The target is a helix-turn-helix transcriptional regulator from Gammaproteobacteria.

Target sequence: MTKLNIIGSQVRALRKSQKLTQEELATKCNLLGFDVSRSTLAKIEAEIRQVTDIELFIIAKALNININQLFII

Starting nanobody, numbered sequentially along its chain: QLQLVESGGGLVQAGGSMRLSCAASGSIIGLHLGWHRQAPGKQRELVAAIVGRVTVYDDSVKGRFTISRDNTKNTVYLQMNSLKVEDTAVYYCARRIGGLPWEGAYWGQGTQVTVSS

A model of the two together, with the target as the first chain:
Amino acid sequence: MTKLNIIGSQVRALRKSQKLTQEELATKCNLLGFDVSRSTLAKIEAEIRQVTDIELFIIAKALNININQLFII
Amino acid sequence: QLQLVESGGGLVQAGGSMRLSCAASGSIIGLHLGWHRQAPGKQRELVAAIVGRVTVYDDSVKGRFTISRDNTKNTVYLQMNSLKVEDTAVYYCARRIGGLPWEGAYWGQGTQVTVSS
């Protein structure tokens, strides 16, 4: 496998559509209980870091979306 | 240790508004602060949190509740509008100390909010 997650590009797209920086999204995740750095979030968006189901749930909450939106192929 | 004291709770009719205050014993600048609530028979849940200008809200309160802070008074507020009976709970102010999720937070003693229909 060349990708370590399948949702990173959609996270990036949704974050940009909301005018959020990577730092701001990381801060939202931290407040919700996912202690992630800006650089680690960038790796998630680039699909070079694995993402757990718990982390994915928190990212969806931070983006204020239904989690299924992350899986639009 | 930073102490947190909640106030402003009480009885309110459904559709009403209420503002909670959380007074800190020291500076809140740079701190991860939040409001949690615990309804009877339920686990404590995050309601809203703030650091700097970044805020997050639970889905059940979005559009109705607003978290804010006054750094000069070392106070965090929760403005609650359009209150529902299901908002009835003890509300706790918390400072996150580290770890995931809000494990290890400092908690206040809580303030009761009761929403009557």

All structures and binding effects described here are computed predictions rather than measurements.

The binder's Val54, in CDR2, rests against Thr27 and Lys28 on a target helix. Does tryptophan in place of Val54 make a weaker binder? Yes, predicted binding is weaker, and the starting design stays. The variant has no reliable modelled placement, which suggests that the large ring does not fit where valine sits.

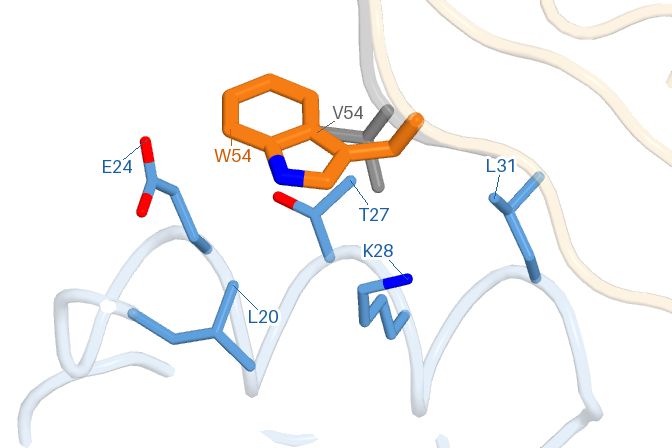
Tryptophan (orange) in place of Val54 (gray), with target Leu20, Glu24, Thr27, Lys28 and Leu31 in blue. Only one of the repeated predictions is pictured each time, with dashes for its possible hydrogen bonds; a bond that most other predictions lack is treated as absent in the text.

Also in CDR2, Val56 touches the target's Lys28, Leu31 and Leu32. Should arginine in place of Val56 count as a downgrade? Yes, a large predicted downgrade. No dependable binding arrangement emerges, perhaps because burying a charge between leucines and a like-charged lysine is costly.

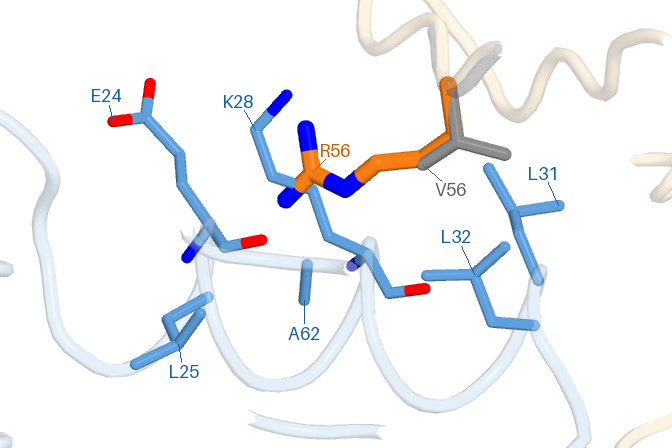
Arginine in place of Val56, overlaid on the earlier pose, with target Lys28, Leu31 and Leu32.

His32 in CDR1 lies against target Leu31, while Arg53 in CDR2 forms a salt bridge with target Glu24. With glutamine in place of His32 and serine in place of Arg53, would binding remain the same? No, it is predicted to increase, and both substitutions carry forward. Gln32 still meets Leu31, and Ser53 makes no lasting contact. The salt bridge appears dispensable, but the contacts do not explain the gain, and neither substitution can be credited alone.

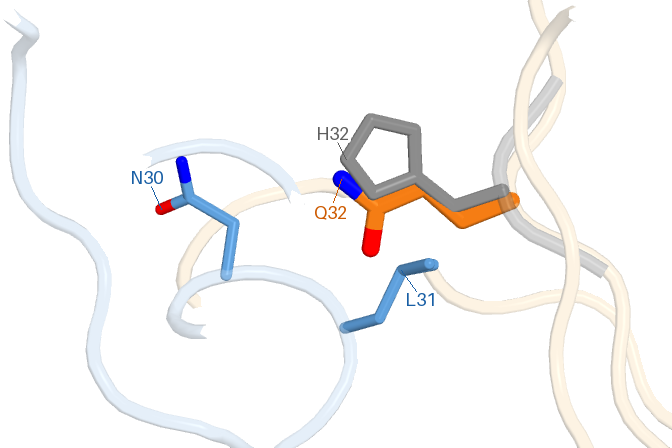
Glutamine in place of His32, with target Asn30 and Leu31.

Ala49 in CDR2 also sits against target Leu31. How is binding affected by serine in place of Ala49? Very negatively, according to the prediction, and the binder's position becomes uncertain. Serine adds only a hydroxyl, but against a leucine that group would probably shed water without gaining a hydrogen-bond partner.

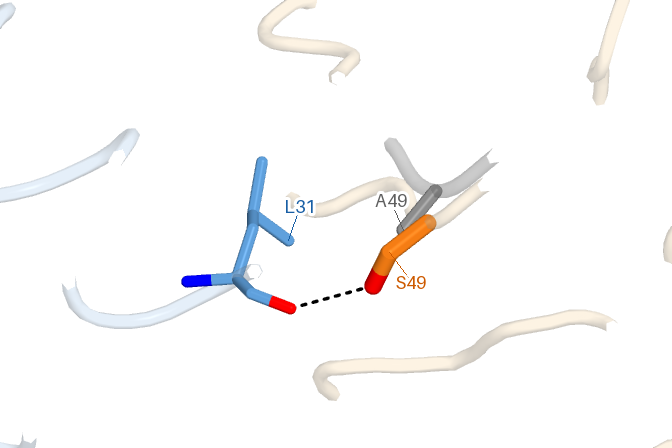
Serine in place of Ala49, with target Leu31.

In CDR3, Arg96 hydrogen-bonds to the backbone of target Asn30. Does the nanobody bind better with leucine in place of Arg96? No, it is predicted to bind worse. Leu96 only grazes target Leu31, although the binder's Leu100 now meets target Gly33. Leucine's side chain cannot donate a hydrogen bond, and the added packing seems too little to compensate.

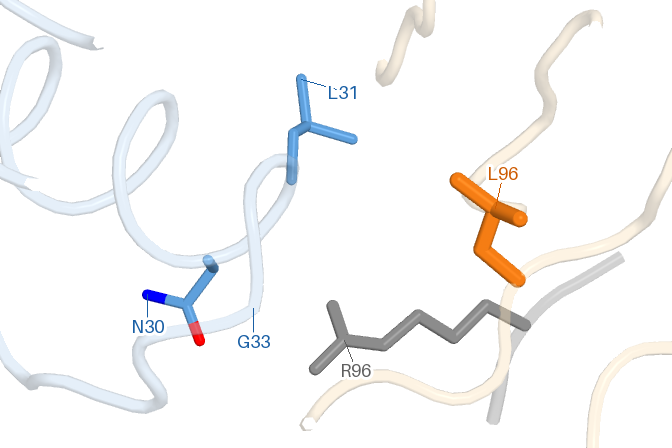
Leucine in place of Arg96, with target Asn30, Leu31 and Gly33.

The best design so far retains Arg96 and its bond to the target's Asn30 backbone. Does tyrosine in place of Arg96 weaken binding? Yes, computed binding is far weaker, and the complex cannot be modelled with confidence. Tyrosine can donate a hydrogen bond, but its rigid ring may be unable to reach where flexible arginine does.

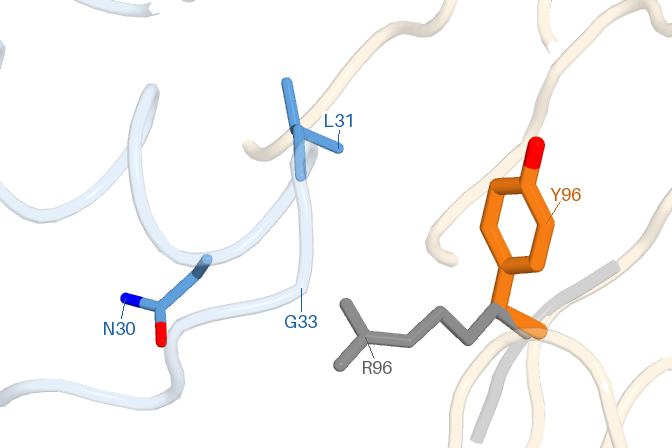
Tyrosine in place of Arg96, overlaid on the earlier pose, with target Asn30, Leu31 and Gly33.

Asp58 in CDR2 makes a salt bridge with target Lys61, and Gly99 in CDR3 brushes Asp35 in a target loop. Is tryptophan in place of Asp58, together with histidine in place of Gly99, a downgrade? No, the prediction is essentially a lateral move, and neither is kept. Trp58 leans on Lys61, the binder's Asp59 takes over the salt bridge, and His99 only skims Asp35. The neighbouring aspartate may cover the loss, though the two substitutions could also offset each other.

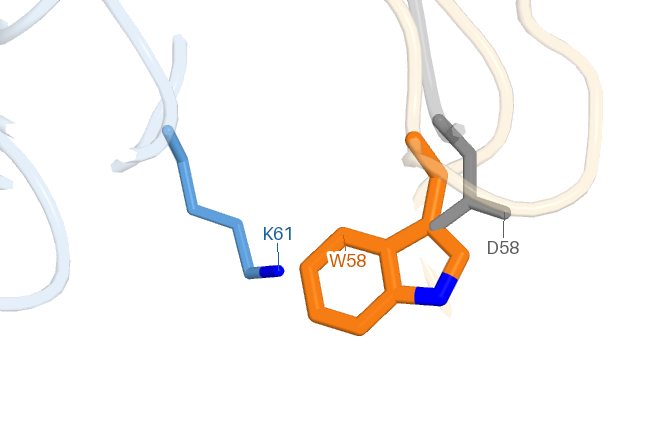
Tryptophan in place of Asp58, with target Lys61.

The binder's Val54 still contacts target Thr27 and Lys28. If tyrosine in place of Val54 were the only difference from the best design so far, would binding stay the same? No, it is expected to fall sharply. As with tryptophan, no trustworthy placement results, supporting the idea that this spot has little room for an aromatic ring.

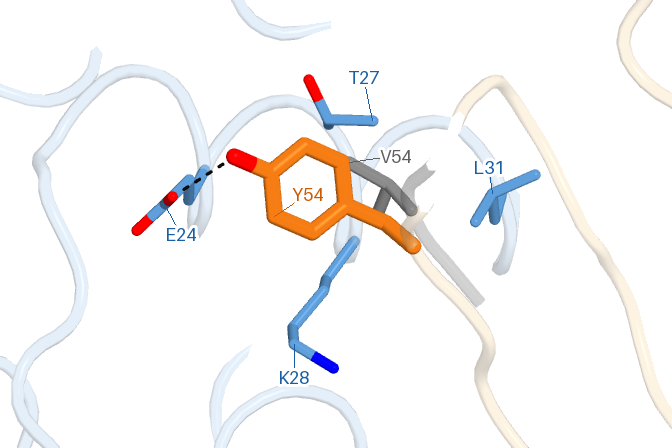
Tyrosine in place of Val54, with target Glu24, Thr27, Lys28 and Leu31.

The binder's Val56 nestles against target Lys28, Leu31 and Leu32, while its Gly99 just reaches target Asp35. How does binding respond to leucine in place of Val56 plus proline in place of Gly99? The predicted effect is strongly negative, with no clear bound arrangement. Leucine's different branching might fit poorly, or proline might distort CDR3; this trial cannot separate the two.

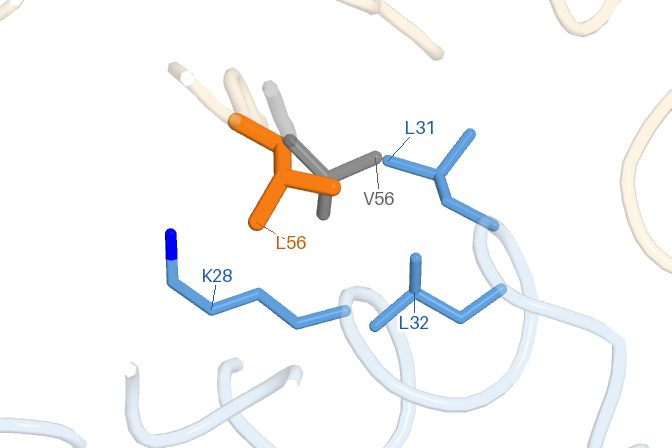
Leucine in place of Val56, with target Lys28, Leu31 and Leu32.

Val51 in CDR2 touches target Leu31. Does the nanobody bind better with arginine in place of Val51? Yes, far better by prediction, and this becomes the best design so far. Arg51 lies against both Thr27 and Leu31 of the target. Elsewhere, the binder's Arg96 gains a salt bridge with target Asp35, while its Asp58 loses the one with target Lys61. Arginine's long hydrocarbon stem probably preserves valine's packing while covering more of the helix, and the new CDR3 pairing may help too.

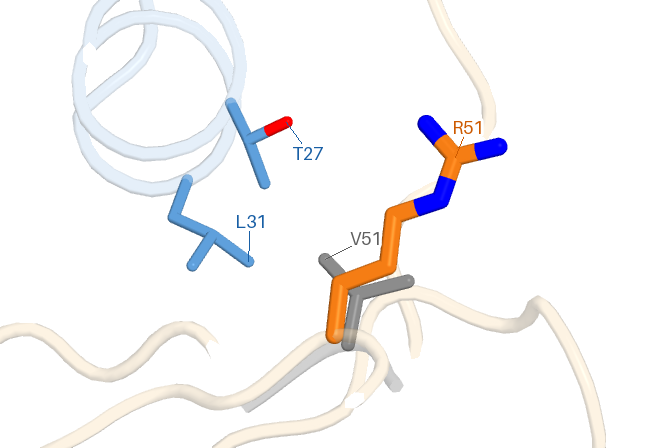
Arginine in place of Val51, with target Thr27 and Leu31.

In this new design, the binder's Val54 remains against target Thr27 and Lys28. Does alanine in place of Val54 give a weaker binder? Yes, a much weaker one in the prediction. Ala54 keeps the Thr27 contact but no longer reaches Lys28. Since both aromatic replacements also lose ground, the position seems to need something close to valine's size.

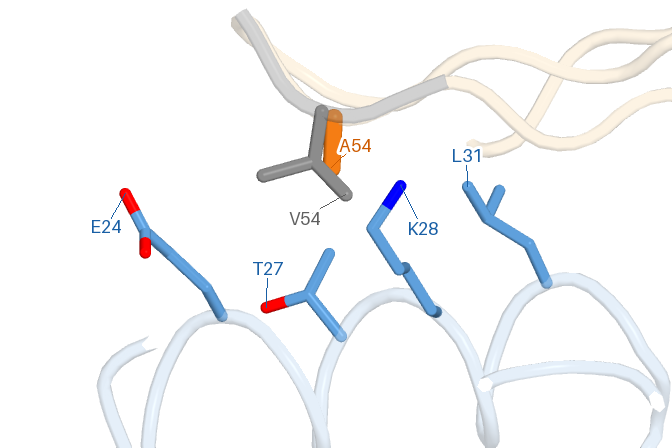
Alanine in place of Val54, with target Glu24, Thr27, Lys28 and Leu31.

Thr55 in CDR2 makes a backbone hydrogen bond to target Lys28, and neighbouring Val56 touches target Lys28, Leu31 and Leu32. Should leucine in place of Thr55, with tyrosine in place of Val56, be considered a step down? Yes, a large predicted step down, so neither carries forward. Leu55 keeps the backbone bond, and Tyr56 contacts target Leu32 and Lys61, hydrogen-bonding to the latter. The binder's Asp58 regains its salt bridge with Lys61, while its framework Lys62 stops packing against target Asn64. These contacts do not account for so large a drop, and either substitution could be responsible.

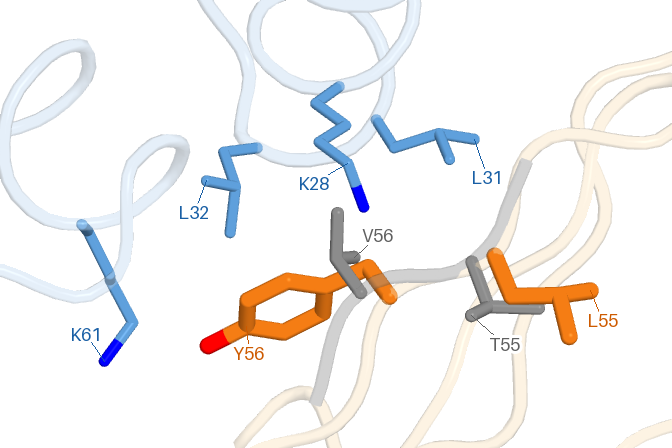
Tyrosine in place of Val56 and leucine in place of Thr55, with target Lys28, Leu31, Leu32 and Lys61.

The best design so far still holds Val56 against target Lys28, Leu31 and Leu32. With tryptophan in place of Val56 as the only difference, would binding be unchanged? No, it is predicted to rise greatly, and the substitution is kept. Trp56 spans target Leu32, Lys61 and Ala62 and hydrogen-bonds to the Lys61 backbone. The binder's Gln32 now meets target Asn30, and its Tyr57 backbone and Asp59 hydrogen-bond to target Asn64, although its Lys62 loses packing there. The indole probably succeeds by combining a broad nonpolar face with a well-placed donor. Tyrosine's related contacts come with a second substitution, so the two rings cannot be compared directly.

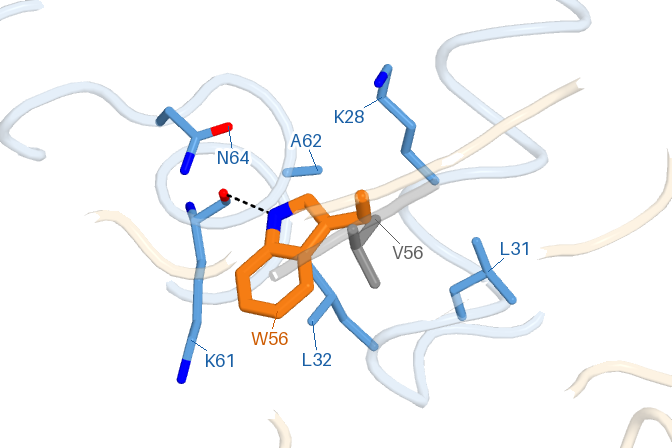
Tryptophan in place of Val56, with target Leu32, Lys61, Ala62 and Asn64.

Gly99 in CDR3 now makes a backbone hydrogen bond to target Asp35. What does arginine in place of Gly99 do to binding? It lowers predicted binding, so glycine stays. Arg99 rests against Asp35 without that bond or a salt bridge, and the binder's Gln32 loses contact with target Asn30. Histidine is tolerated in the earlier paired trial, where there is no such bond to lose, so glycine's flexibility may matter mainly once the bond forms.

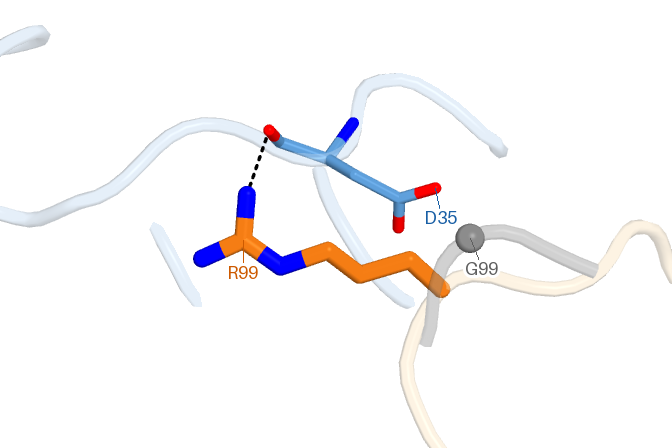
Arginine in place of Gly99, with target Asp35.

The binder's Ala49 remains tucked against target Leu31. Is binding better with phenylalanine in place of Ala49? No, it is computed to be far worse, and no convincing complex forms in the model. The ring probably overfills a tight space. Taken with the serine result, this points to a need for a side chain both small and nonpolar.

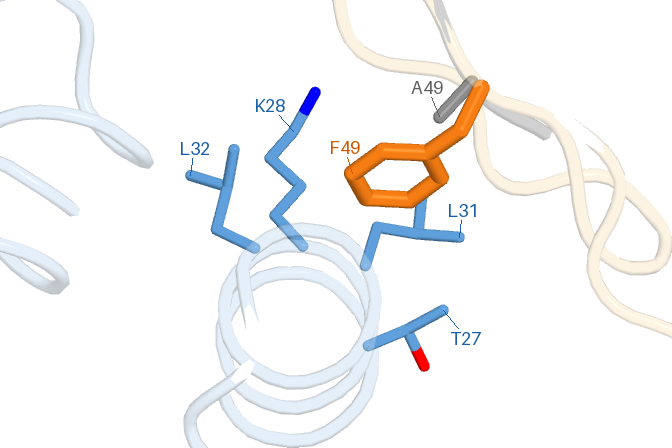
Phenylalanine in place of Ala49, overlaid on the earlier pose, with target Thr27, Lys28, Leu31 and Leu32.

The binder's Trp56 covers target Leu32, Lys61 and Ala62 and bonds to the Lys61 backbone. Does asparagine in place of Trp56 make the binder weaker? Yes, predicted binding is far weaker, and its placement is unreliable. Asparagine also carries a donor, but it likely lacks the reach and nonpolar surface to replace the indole.

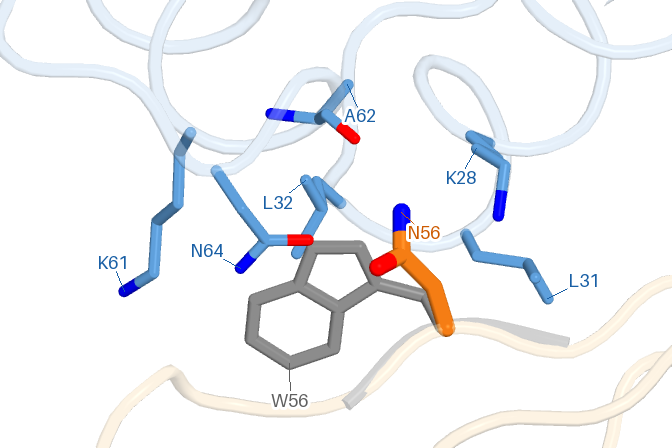
Asparagine in place of Trp56, overlaid on the earlier pose, with target Leu32, Lys61, Ala62 and Asn64.

The best design overall has glutamine in place of His32, arginine in place of Val51, serine in place of Arg53 and tryptophan in place of Val56. It is predicted to bind far better than the start, with a confidently modelled interface.

Final sequence: QLQLVESGGGLVQAGGSMRLSCAASGSIIGLQLGWHRQAPGKQRELVAAIRGSVTWYDDSVKGRFTISRDNTKNTVYLQMNSLKVEDTAVYYCARRIGGLPWEGAYWGQGTQVTVSS

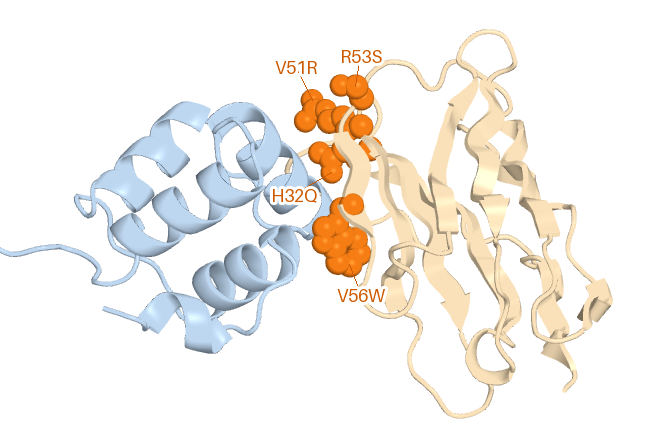
The whole final complex, with the target pale blue, the binder pale orange and side chains that differ from the start as orange spheres.

The predictions favor a binder whose CDR2 fits closely along the target helix from Glu24 to Leu32 and reaches across to Lys61, Ala62 and Asn64. The largest gains come from a long arginine at binder position 51, lying against target Thr27, and tryptophan at 56, supplying both packing and a hydrogen bond. Position 49 prefers a tiny nonpolar side chain against target Leu31, and 54 a compact, valine-sized one. Glutamine at 32 and serine at 53 are favored as a pair.

Around this core, the modelled interface rests on polar links. The binder's Arg96 engages target Asn30 and Asp35, and its flexible Gly99 also bonds to Asp35. Its Thr55 bonds to target Lys28, its Trp102 to the target's Leu31 backbone, and its Tyr57, Asp59 and Lys62 to target Asn64, though no trial tests these last five residues individually.

On the binder, the predictions argue against polarity or bulk at 49, aromatic rings or alanine at 54, arginine or asparagine at 56, leucine or tyrosine at 96, and arginine at 99.